Scientist: How does a nanobody grip a site that mixes greasy side chains, charged groups and backbone needing hydrogen-bond partners? Our target is an ABM domain-containing protein from Neptunomonas.

Its sequence is: MTGVVEVVTFRLAEGFTEMDVAKTCEGINTLLETQAGFQYRSQSHDGKGNWFDIIYWENMQAAHAGSAVFMEHPAGKALCTLIDENTCVVRHMPVLTSTMACEASNQSA

The starting nanobody is: QVQLVESGGGLVQAGGSLRLSCAASGFTFSSRNMYWYRQAPGKEREWVAAIYSDGITKEYADSVKGRFTISRDNAKNTVYLQMNSLKPEDTAVYYCYVNLSGGYWGQGTQVTVSA

Colleague: It has to match that chemistry across both helices and strands. All structures and binding effects here are computed, and only experiments could confirm them. Numbering is sequential along each chain, with no antibody scheme.

Scientist: Round one makes binder edit N33→M. What is your verdict?

Colleague: Unfavourable; predicted binding falls sharply. In CDR1, N33 hydrogen-bonds to the backbone of target V90. Methionine has no amide to do that, which may be why the variant has no reliable pose.

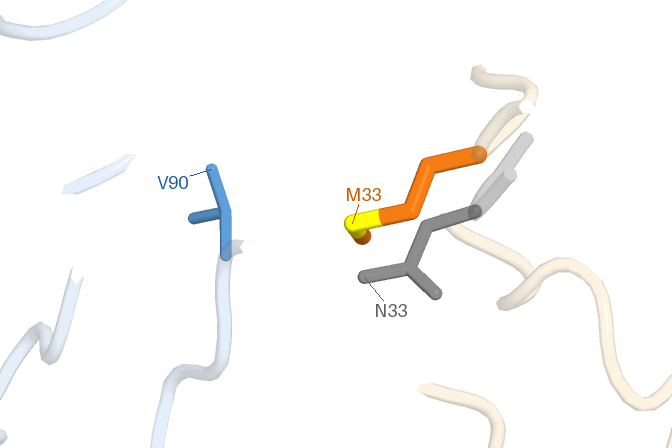
Binder edit N33→M beside target V90, with the old side chain gray, the new one orange and the target blue. Each close-up shows one of several predicted models, with close polar atoms joined by dashes; the text goes by what most predictions agree on, which may be fewer bonds.

Scientist: Y35→W with D54→R: gain, loss or wash?

Colleague: A large predicted loss. Y35 in CDR1 rests against target H64, while D54 in CDR2 has no lasting contact. The larger ring might crowd H64, but without a dependable pose I cannot separate that from the charge reversal.

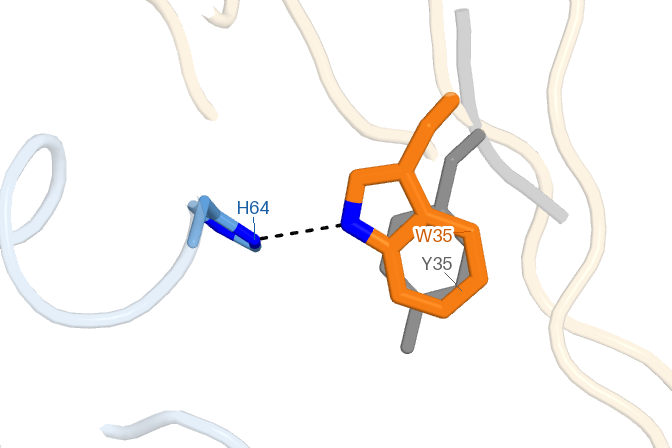
Binder edit Y35→W beside target H64.

Scientist: If the running best acquires N99→W and S101→Y, where does binding move?

Colleague: Downward, the predictions say. In CDR3, N99 lies against target M71, and S101 touches and hydrogen-bonds to target E85. Two bulky aromatics may overfill that space, though their placement is uncertain.

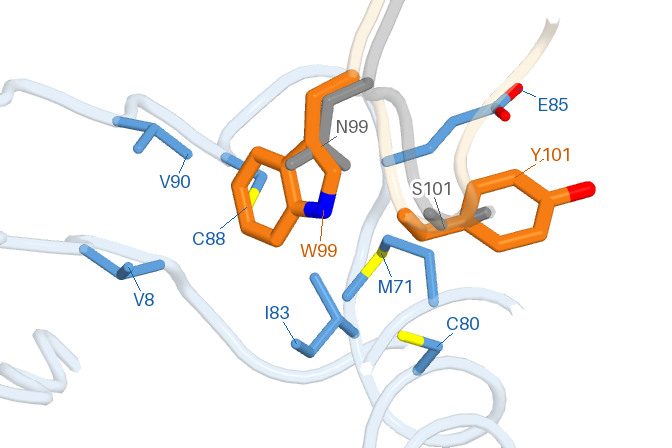
Binder edits N99→W and S101→Y near target M71, E85 and V90.

Scientist: Does R32→Y with S101→A impair binding?

Colleague: Yes, severely, as modelled. R32 in CDR1 hydrogen-bonds to the backbone of target E85 and C88 and leans on N86. Tyrosine replaces its versatile donor group, while alanine removes the binder hydroxyl that bonds to E85. Either could matter, and no clear pose emerges.

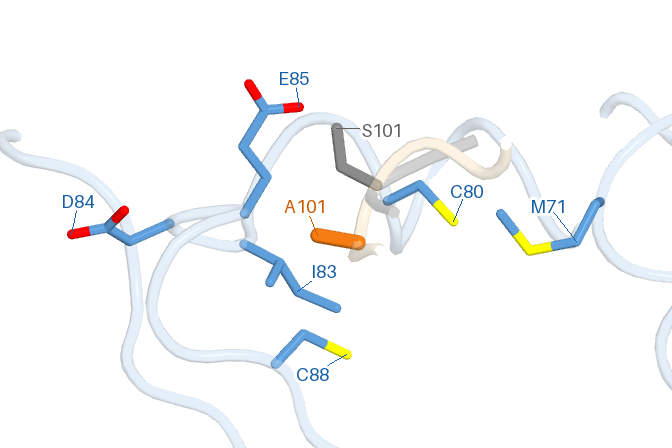
Binder edit S101→A near target C80, E85 and C88.

Scientist: How would you judge Y52→D with G102→I?

Colleague: Very unfavourable for predicted binding. Y52 in CDR2 lies along target R91 and hydrogen-bonds to the backbone of H92; G102 in CDR3 grazes target M71. One edit removes a ring and the other adds bulk, but the complex is too uncertain to apportion blame.

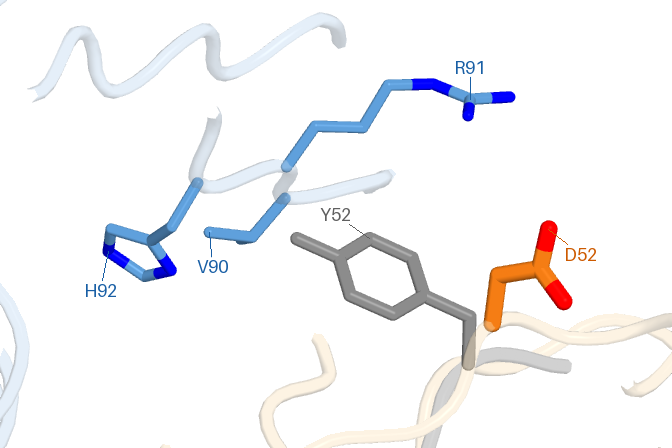
Binder edit Y52→D beside target V90, R91 and H92.

Scientist: A quick check on S31→L: gain, loss or wash?

Colleague: A predicted gain, and it becomes the running best. S31 in CDR1 has no steady partner, whereas leucine brushes target N86. Binder S101 also gains a backbone hydrogen bond to target E85, so the benefit may partly reflect how the neighbouring loops settle.

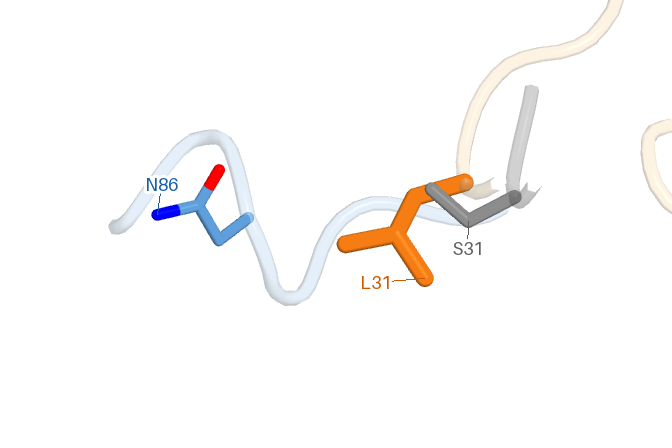
Binder edit S31→L beside target N86.

Scientist: Suppose that design takes on S101→N. Which way does binding go?

Colleague: Down, by prediction. Serine bonds to target E85 through both backbone and side chain. Asparagine instead contacts target C80 and bonds to its backbone, while binder R32 settles against E85. That seems a poor exchange in this design, and serine stays.

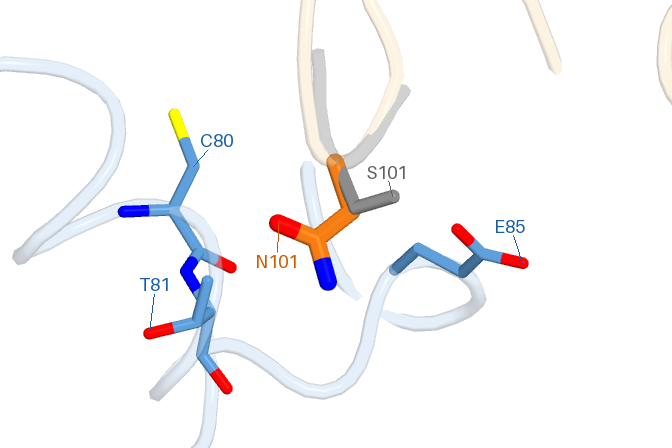
Binder edit S101→N near target C80, T81 and E85.

Scientist: Does Y52→F with N99→S hurt?

Colleague: Yes, expected binding drops steeply, with no trustworthy pose. Phenylalanine keeps the ring that meets target R91 but has no hydroxyl for the H92 backbone. Serine shortens the side chain facing target M71. This round isolates neither effect.

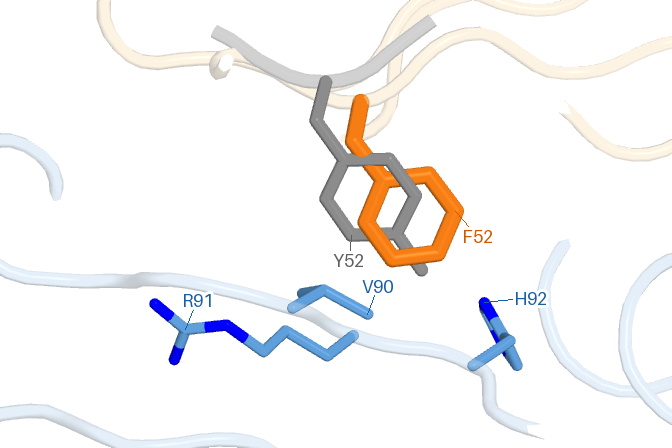
Binder edit Y52→F beside target V90, R91 and H92.

Scientist: What is the verdict on Y35→L with L100→R?

Colleague: Unfavourable; computed binding is far weaker. The binder gives up its ring against target H64, and CDR3 gains a charge where L100 lightly touches target M71 and E85. An acidic neighbour does not guarantee a salt bridge, and the variant cannot be placed reliably.

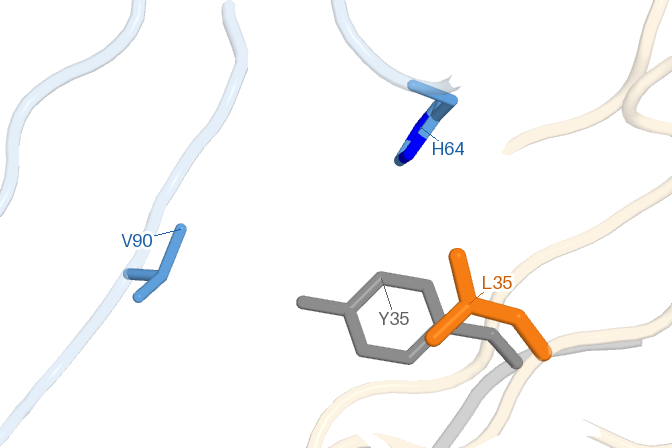
Binder edit Y35→L near target H64 and V90.

Scientist: N33→H with E59→L: gain, loss or wash?

Colleague: A heavy predicted loss. N33 bonds to the target V90 backbone, while E59 in CDR2 contacts target M60 and hydrogen-bonds to H64. Histidine changes the bonding geometry and leucine has no polar tip, so both bonds may suffer, though the new pose is unresolved.

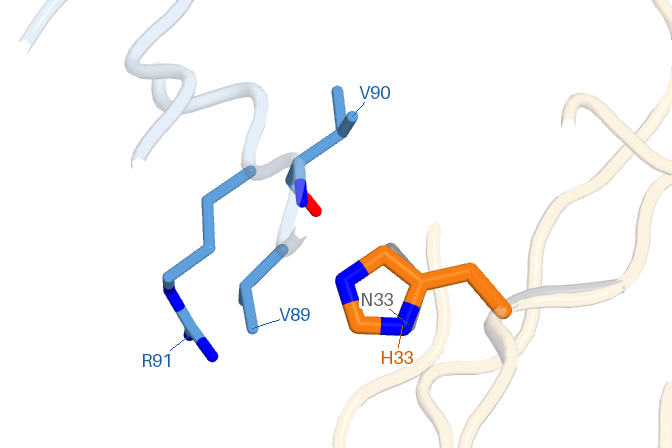
Binder edit N33→H, laid onto the earlier design's pose, beside target V89, V90 and R91.

Scientist: Where would Y35→F and G102→F take binding?

Colleague: Far downward, as modelled. F35 still meets target H64, and F102 reaches target K77 where glycine only skimmed M71. Those contacts do not explain the drop; the missing hydroxyl or lost glycine flexibility might.

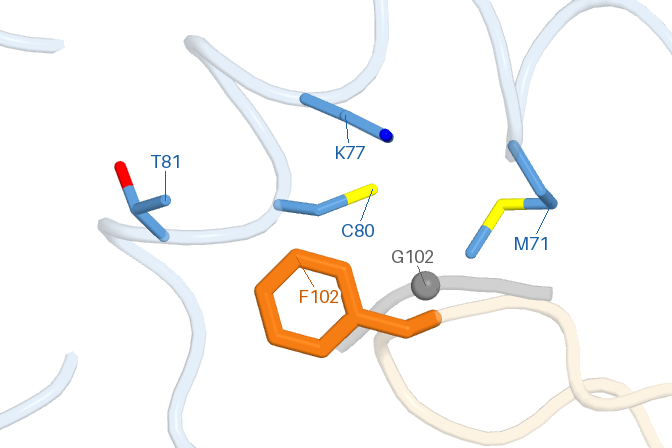
Binder edit G102→F near target M71, K77, C80 and T81.

Scientist: Does L31→S with N99→M impair binding?

Colleague: No, predicted binding improves, and both edits carry forward. Position 31 loses its light touch on target N86, but M99 keeps the contact with target M71 and adds V90. A flexible nonpolar chain suits those hydrophobic partners. Since serine restores the starting residue, this design differs from the start only by M99, which earns the credit.

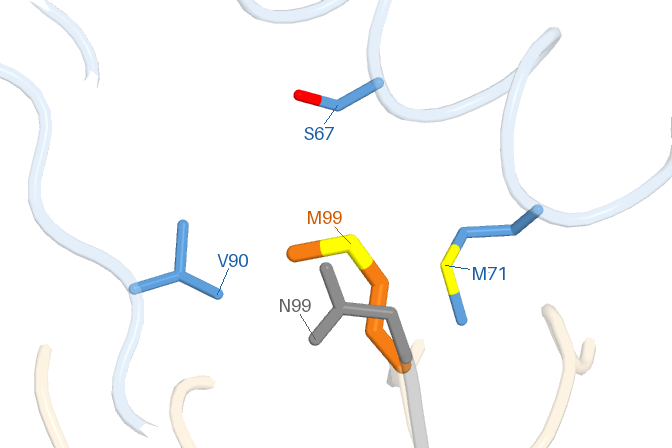
Binder edit N99→M near target S67, M71 and V90.

Scientist: What verdict would you give M99→E?

Colleague: Neutral; predicted binding is about flat. Glutamate still lies against target M71, losing V90 but hydrogen-bonding to S67. The polar bond plausibly offsets the lost packing. The running best keeps methionine.

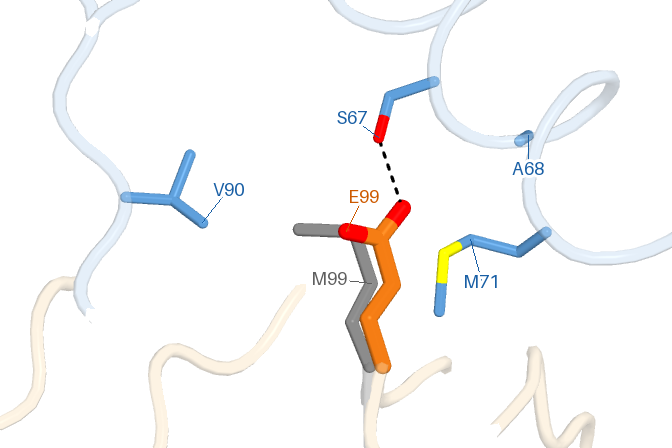
Binder edit M99→E near target S67, A68, M71 and V90.

Scientist: And G103→R: gain, loss or wash?

Colleague: A large computed loss, with no convincing pose. G103 in CDR3 only just reaches target M71. Arginine may not fit there, or the loop may need a backbone shape that glycine adopts more easily.

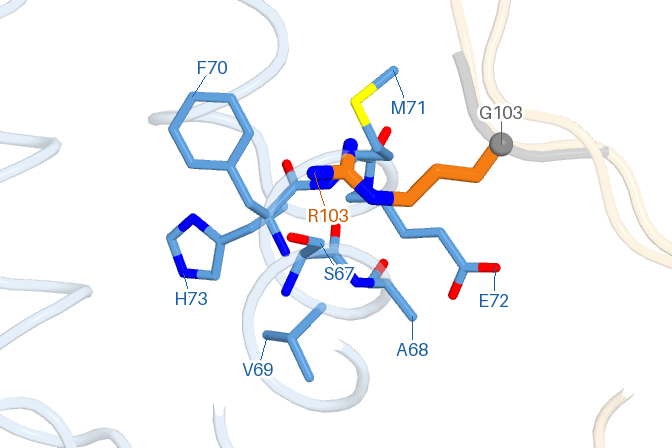
Binder edit G103→R, laid onto the earlier design's pose, near target A68, M71 and E72.

Scientist: If the running best acquires Y35→D and Y52→W, what happens?

Colleague: Predicted binding moves sharply downward. D35 hydrogen-bonds to target H64 in place of ring packing. W52 rests on target H92, giving up the backbone bond and the R91 contact. Elsewhere, binder W47 loses its backbone bond to target Q61, while binder R45 gains a salt bridge to target E72, and binder M99 and S101 press against target S67 and E85, respectively. The added contacts apparently fail to compensate.

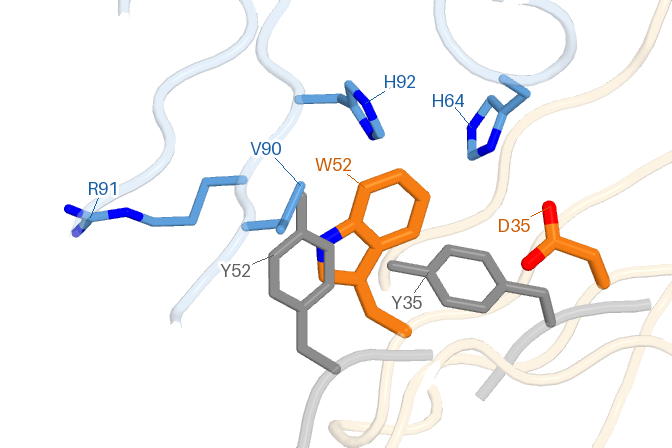
Binder edits Y35→D and Y52→W near target H64, V90, R91 and H92.

Scientist: Is binding impaired by Y52→E with S101→N?

Colleague: No, it is predicted to stay about level, and neither edit is kept. E52 only skims target V90, R91 and H92, losing tyrosine's packing and hydrogen bond; the contacts do not explain why that is tolerated. N101 retains the backbone bond to target E85, unlike in its earlier round, which may make asparagine acceptable here.

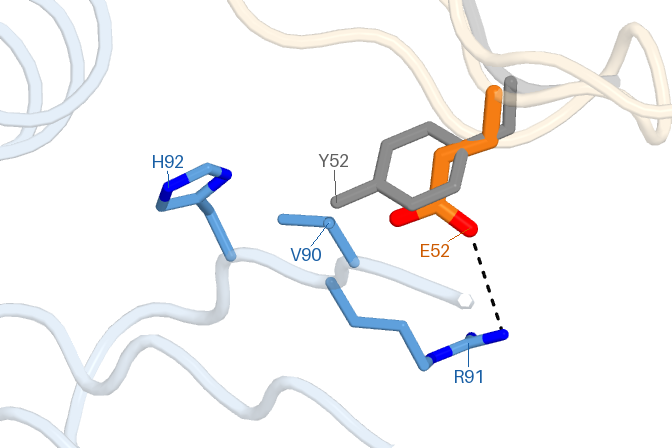
Binder edit Y52→E beside target V90, R91 and H92.

Scientist: How do you judge S31→L with R32→K?

Colleague: Favourable; predicted binding rises, and both are kept. Leucine sits against target N86, where serine had no stable contact. Lysine preserves arginine's positive charge and its hydrogen bond to the target E85 backbone. The packing echoes leucine's earlier gain, but lysine's share is unknown.

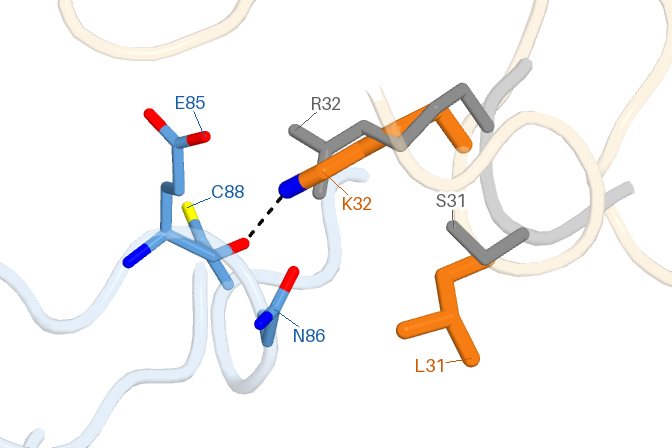
Binder edits S31→L and R32→K near target E85, N86 and C88.

Scientist: Which design is best overall?

Colleague: That one, carrying S31→L, R32→K and N99→M. It is predicted to bind far better than the start, with a confidently modelled interface.

Its sequence is: QVQLVESGGGLVQAGGSLRLSCAASGFTFSLKNMYWYRQAPGKEREWVAAIYSDGITKEYADSVKGRFTISRDNAKNTVYLQMNSLKPEDTAVYYCYVMLSGGYWGQGTQVTVSA

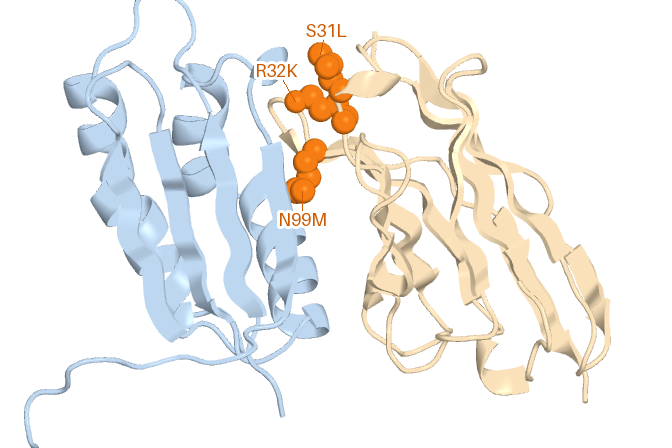
The whole final complex, with the target pale blue, the binder pale orange and the side chains that differ from the start as orange spheres.

Scientist: So what does this target want from a binder?

Colleague: The predictions favour aromatic packing over its helices. Binder Y35 and framework W47 meet target H64, with W47 also covering M60 and Q61. Binder Y37, Y97 and W105 gather around target A68, and Y37 bonds to the H64 backbone. Target E72 takes a salt bridge from binder R45 and a hydrogen bond from W105. Of these binder positions only 35 is varied, and every replacement fares badly, though always alongside another edit.

They also favour polar groups that reach the target backbone: binder N33 to V90, lysine or arginine at 32 to E85, and Y52 to H92, although glutamate at 52 is tolerated in one pairing. Binder 101 does best when its own backbone bonds to target E85. Leucine suits binder 31 beside target N86, and methionine suits 99 between target M71 and V90, with glutamate about as good.

The predictions argue against replacing binder N33 or Y35, putting large aromatics at both 99 and 101, or loading the CDR3 glycines with bulky side chains. That evidence is cleanest at 33 and 103, where single edits each cause a large predicted loss.